Minibinder variants against a maleylpyruvate isomerase domain protein

The target is a mycothiol-dependent maleylpyruvate isomerase metal-binding domain-containing protein from Actinomycetota.

Target sequence: MEQIAERYRRRAGEFERRVAAVAVGDWARPSPCERWTARDVVAHVVDMHRVMLGPVNRDFERGADLLATFRAARSAVEAVLDDPEVAAQQVETPAGSLTVAEHVDQVVSDDLVLHGWDLARATGQDETMDPDDVQRLWRSTTSVPADVMAKYHTPGAFGPGIEVFGPEVAVPADAPLQDRLLGLIGRDPSVRR

Starting binder sequence: MKNYKISPRYIFFFLLYIEEVVKKKGAVDDKVTVRLKRKGTRFFAKATYINEDGDEKTVYVSINGSKFEEFKNEDEYEDAFNS

All structures and binding outcomes here are computed rather than measured, with each outcome judged from a predicted interface.

1. Engagement of the target by the T41M/F68I variant is predicted to wane sharply against the parent sequence, the best design so far. Binder loop residue T41 originally rests against target D47, R50 and V51, and strand residue F68 against target P94. The variant has no reliable modelled placement, so neither mutation can be singled out. The starting binder remains the parent.

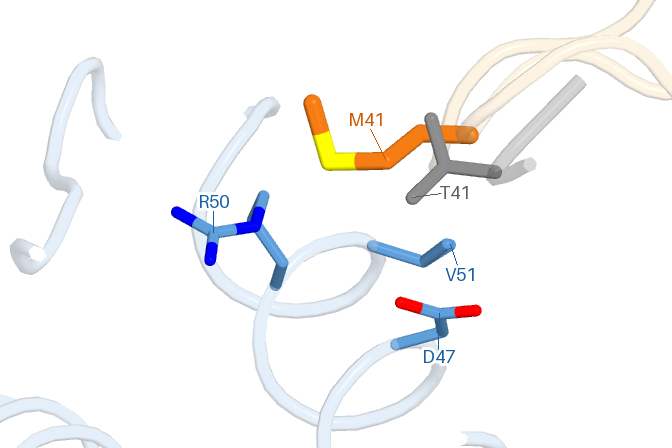
T41M is shown near target D47, R50 and V51, with the old side chain gray, the new one orange and target residues blue. Throughout, dashed lines are the polar contacts of just the one model drawn; the discussion ignores those that don't recur across predictions.

2. The R9A/R35K/K37M form of the binder is predicted to grip the target less tightly. In the parent's first helix, R9 lies against target Q106 and V107, while R35 and K37 on its first strand only graze the target. Each arginine or lysine is altered and two positive charges disappear, but the variant's placement is too uncertain to explain the loss.

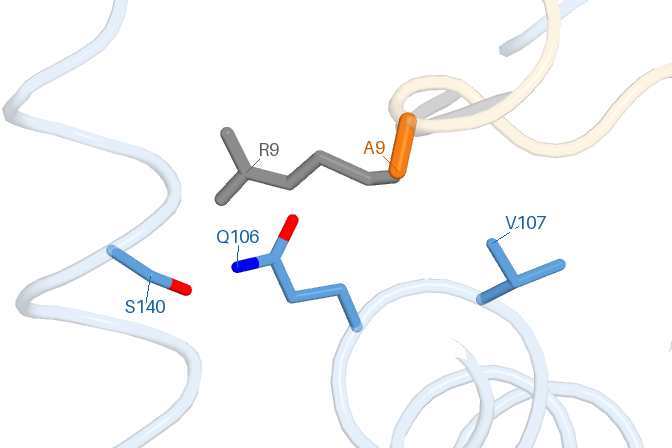
R9A is shown with target Q106, V107 and S140.

3. The modelled interaction made by the R9I variant roughly keeps the strength of the parent sequence. Isoleucine retains contact with target V107 and gives up Q106. Binder F13 and Y17 reach target P94, while binder K5 loses its salt bridge to target E163. A charge at position 9 seems dispensable here, but the mutation is not carried forward.

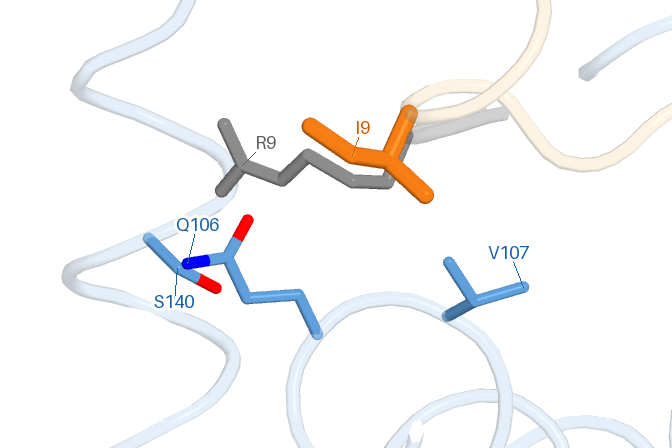
R9I is shown beside target Q106, V107 and S140.

4. Engagement by the Y4H/T41H variant is predicted to wane. The parent's loop residue Y4 pairs its backbone with target G161 and E163 and leans on I162, while binder T41 meets the target helix around R50. Neither histidine can be placed reliably, leaving the cause open.

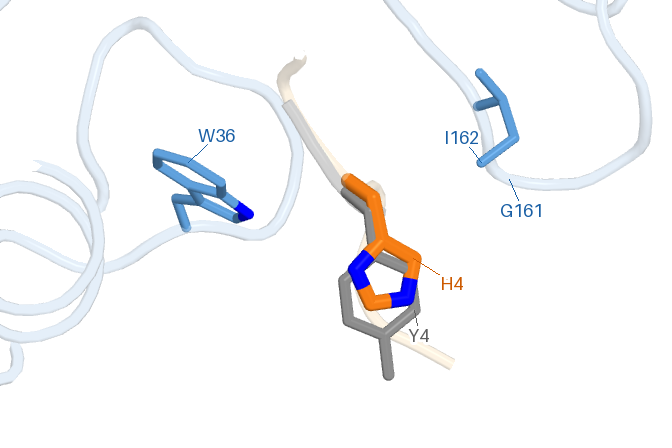
Y4H is shown with target W36, G161 and I162.

5. The Y4F/L36F form is expected to grip about as tightly as the parent sequence and is not kept. Binder F4 preserves the backbone hydrogen bonds to target G161 and E163, and F36, on the first strand, preserves the one to target F158. Their packing partners are also unchanged, suggesting that the Y4 hydroxyl contributes little.

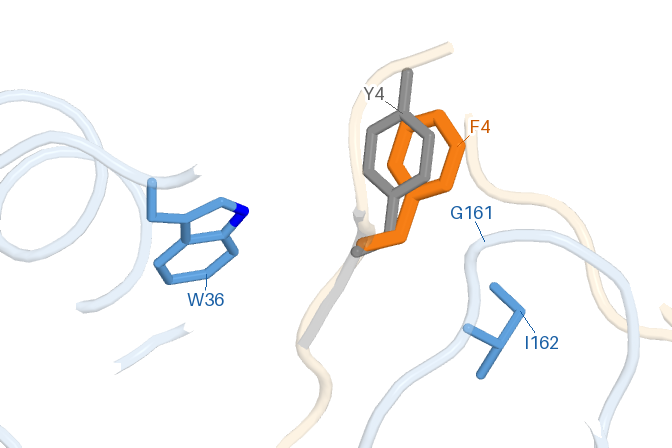
Y4F is shown near target W36, G161 and I162.

6. The computed interaction made by the Y10F/L16G/S66D variant stays near the strength of the parent sequence, which is retained. In the binder helix, F10 keeps target M48 and V51 but loses V107, and G16 gives up most of leucine's contact with target P94 and A95. Binder loop residue D66 now meets target G54, and binder F12 reaches target P94, so gains may offset losses.

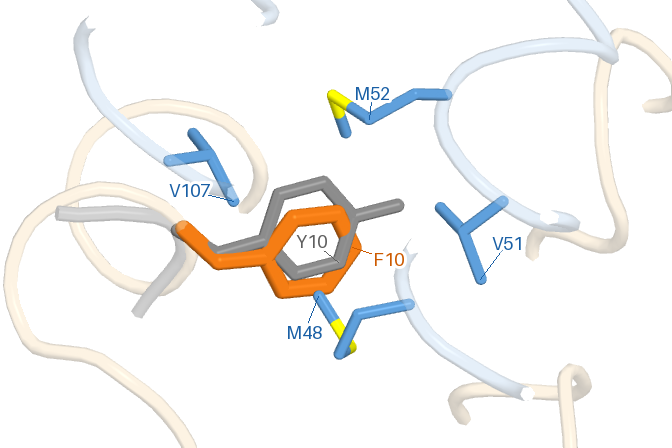
Y10F is shown with target M48, V51, M52 and V107.

7. Engagement by the N3Y/S7K/L16F variant is predicted to fall steeply. In the parent, N3 hydrogen-bonds with target E34 and W36, S7 sits just within reach of target M48 and D111, and L16 covers target P94 and A95. All three replacements are larger, so crowding is plausible, but there is no dependable bound model to confirm it.

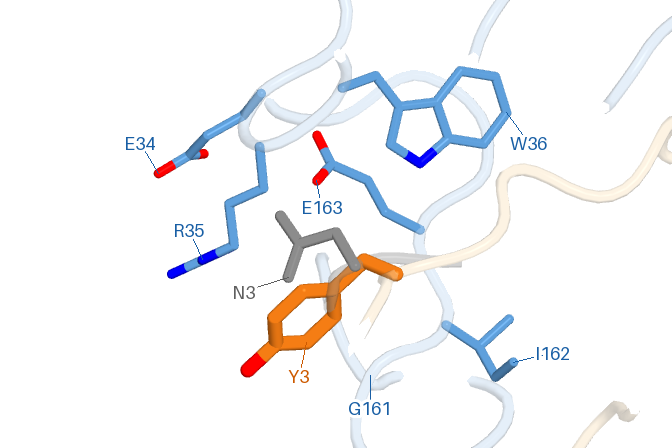
N3Y is shown among target E34, R35, W36 and G161 to E163.

8. The K5W form is predicted to grip far more tightly and becomes the parent sequence. In the binder's N-terminal loop, lysine touches target C33 and W36 and forms a salt bridge with E163, but lies near the positively charged target R187. Tryptophan gives up the bridge, extends the packing to target E34, V164 and F165, and hydrogen-bonds to the E34 backbone. A broader contact surface and relief of repulsion probably help in this background.

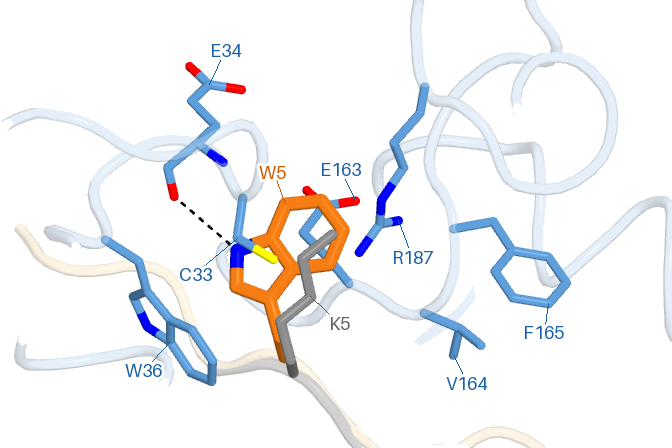
K5W is shown with target C33, E34, W36, E163, V164, F165 and R187.

9. The modelled interaction made by the Y4F/I11L/F12W variant gains strength, and all three mutations enter the parent sequence. Binder L11 reaches target F158 as well as Y152, whereas I11 meets only Y152. Binder W12 keeps target P145, trades V148 for V144, and makes a backbone hydrogen bond to Y152. Binder F4 touches target I162 but loses its backbone pairing. A better nonpolar fit along the helix is plausible, though no mutation is tested alone.

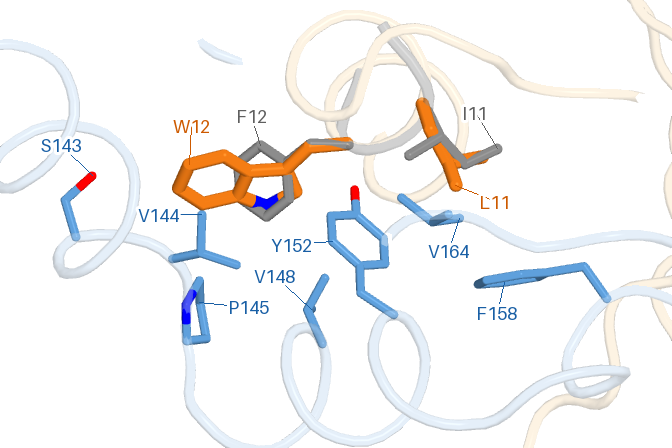
F12W and I11L are shown with target residues including V144, P145, V148, Y152 and F158.

10. Engagement by the F4I/R9K/W12K variant is predicted to weaken greatly. Binder I4 recovers backbone pairing with target G161 and E163, and binder K9 forms a salt bridge with target D110. However, K12 makes no lasting contact where tryptophan covers target V144 and P145. Losing that nonpolar cover may outweigh the new polar bonds, although the effects cannot be separated.

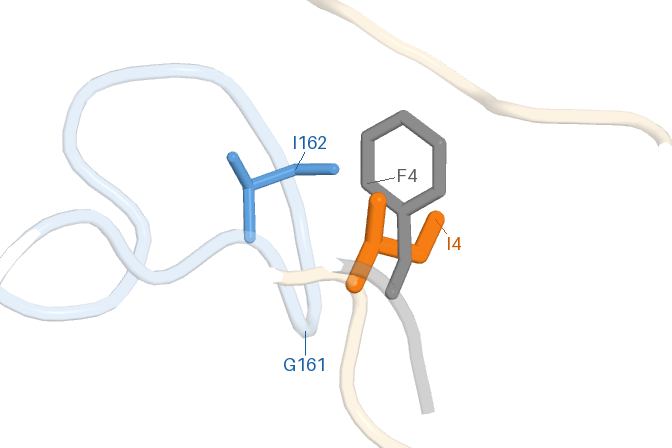
F4I is shown beside target G161 and I162.

11. The R9F form is expected to grip less tightly. The ring leaves arginine's partners, target Q106 and V107, and settles against target S140. Since the tolerated isoleucine in variant 3 keeps V107, leaving that patch may matter more than losing the charge.

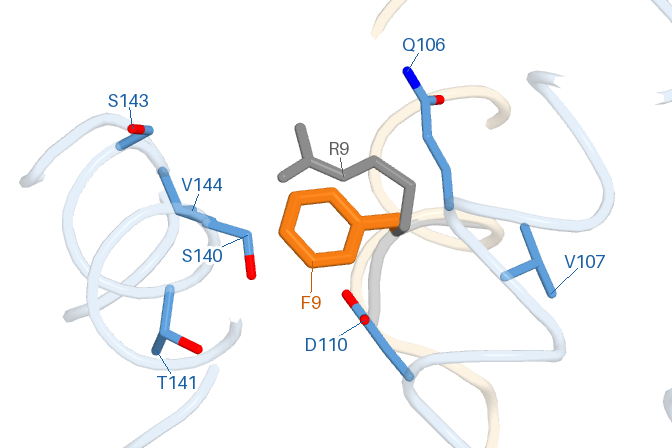
R9F is shown with target residues including Q106, V107, D110 and S140.

12. The computed interaction made by the L11V variant loses strength against the parent sequence. Valine still touches target Y152 but no longer F158. Like the isoleucine replaced in variant 9, it branches close to the backbone, so leucine's shape and greater helix preference probably suit this aromatic pair better.

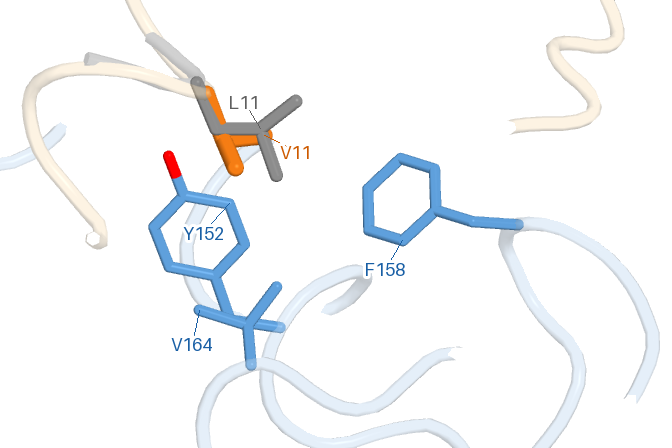
L11V is shown with target Y152, F158 and V164.

13. Engagement by the L36I variant is predicted to wane. This binder strand position keeps its backbone hydrogen bond and packing with target F158 and even adds target I162. The contacts do not explain the decline.

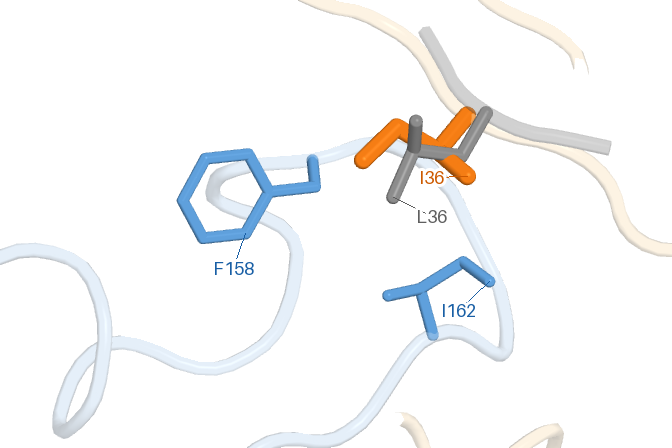
L36I is shown near target F158 and I162.

14. The Y10M/L11Y/F68Y form is predicted to grip far less tightly. Binder Y10 spans target M48, V51, M52 and V107, whereas M10 holds only V107. Binder Y11 keeps target Y152 and F158 and adds V164, and binder Y68 stays on target P94. Removing the ring from the hydrophobic patch is a likely contributor, but binder S7 and W12 also lose hydrogen bonds, and the other mutations may share responsibility.

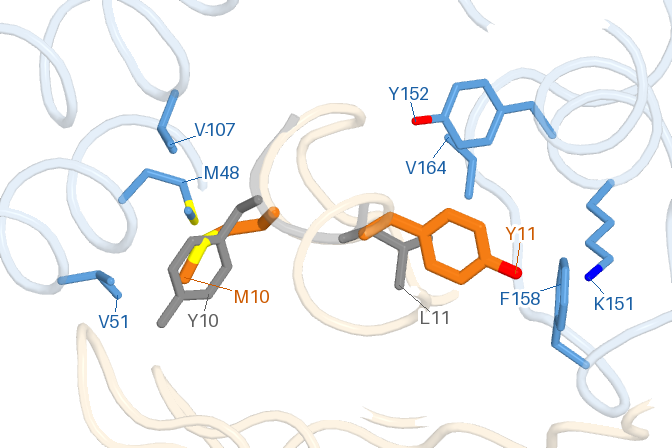
Y10M and L11Y are shown with target residues including M48, V51, V107, Y152 and F158.

15. The modelled interaction made by the S7R variant loses a great deal of strength. Just before the binder helix, serine touches target M48 and hydrogen-bonds to D111. Arginine instead reaches target Q106 and V107 and forms a salt bridge with D110, while binder P8 loses target V164 and binder Y10 loses target M48. The long side chain appears to unsettle its neighbors at a cost the bridge cannot repay.

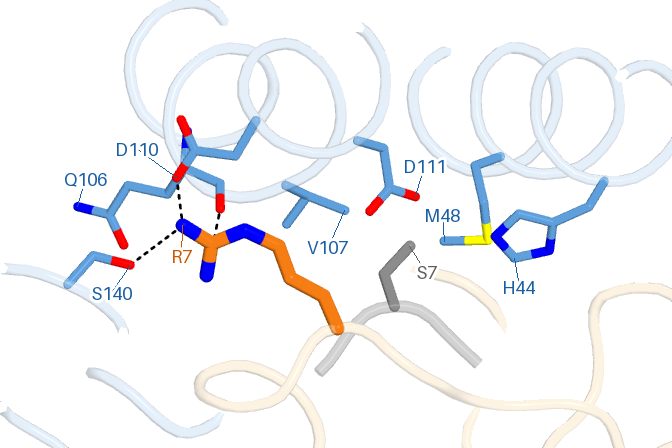
S7R is shown with target residues including M48, Q106, V107, D110 and D111.

16. Engagement by the W5Y/R35Y variant is expected to weaken, leaving variant 9 as the parent sequence. Binder Y5 keeps target C33, W36 and V164 and gains hydrogen bonds to E34 and E163, but loses contact with R187 and the backbone bond to H44. Binder position 35 touches target G159 either way. These mixed changes offer no clear cause.

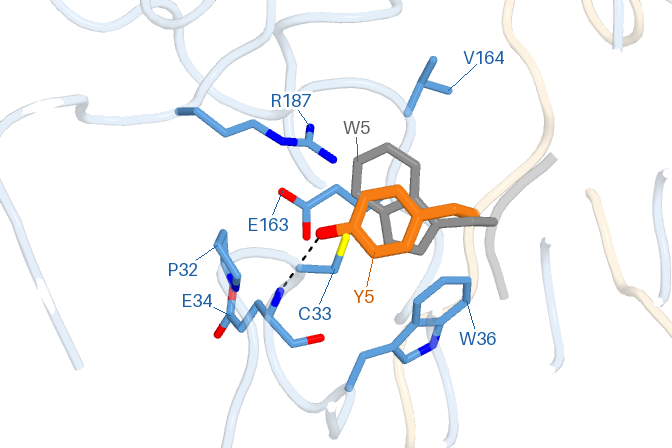
W5Y is shown with target residues including C33, E34, W36, E163 and R187.

17. The W5K/F68Y form is predicted to grip more tightly, and both mutations are kept. Binder K5 retains target C33 and W36, adds packing against H44 and hydrogen-bonds to the E163 and V164 backbones, although it again lies near R187. Binder Y68 stays on target P94, while binder S7 and R9 gain hydrogen bonds to target V107 and S143, respectively. Given variant 8, either the preference at position 5 depends on the surrounding sequence or F68Y may compensate for losing tryptophan.

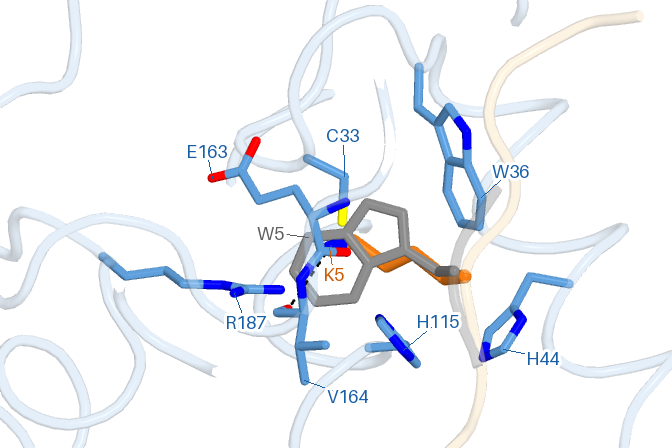
W5K is shown with target residues including C33, W36, H44, E163, V164 and R187.

Variant 17 is the best design overall, with far stronger predicted binding than the start. It carries Y4F, I11L, F12W and F68Y, and position 5 is back to lysine.

Final binder sequence: MKNFKISPRYLWFFLLYIEEVVKKKGAVDDKVTVRLKRKGTRFFAKATYINEDGDEKTVYVSINGSKYEEFKNEDEYEDAFNS

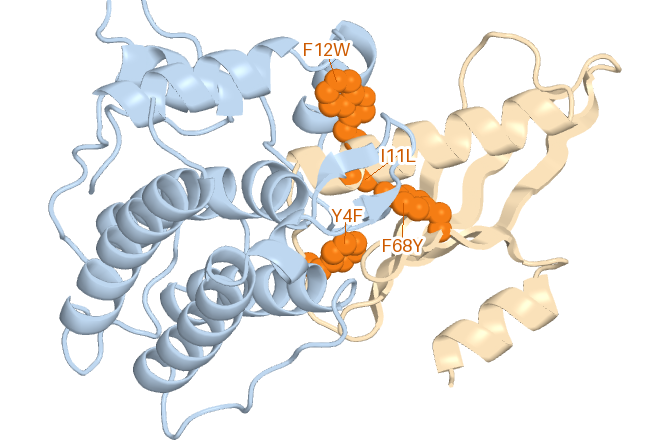
The final complex is shown with the target pale blue, the binder pale orange and side chains that differ from the start as orange spheres.

The predictions favor a binder helix with a broad nonpolar face: an aromatic ring at 10 for target M48 and V51, leucine at 11 for target Y152 and F158, and a large aromatic at 12 for target V144 and P145. Support for positions 10 and 12 comes only from combined mutations. Binder P8 and F13 extend this face but are never varied. The models also favor a small polar serine at 7 near target D111, and a side chain at 9 that stays by target Q106 or V107.

Outside the helix, the favored binder has lysine or tryptophan at 5, depending on context, against target C33 and W36, and aromatics at 4 and 68 against target I162 and P94, respectively. Leucine at 36 pairs with target F158, with phenylalanine apparently tolerated, and the unvaried binder R38 forms a salt bridge with target D47. The predictions argue against arginine at 7, phenylalanine at 9, valine at 11 and isoleucine at 36 and, less directly, against removing the rings at 10 and 12. They do not favor adding a salt bridge to target D110 at the expense of existing packing.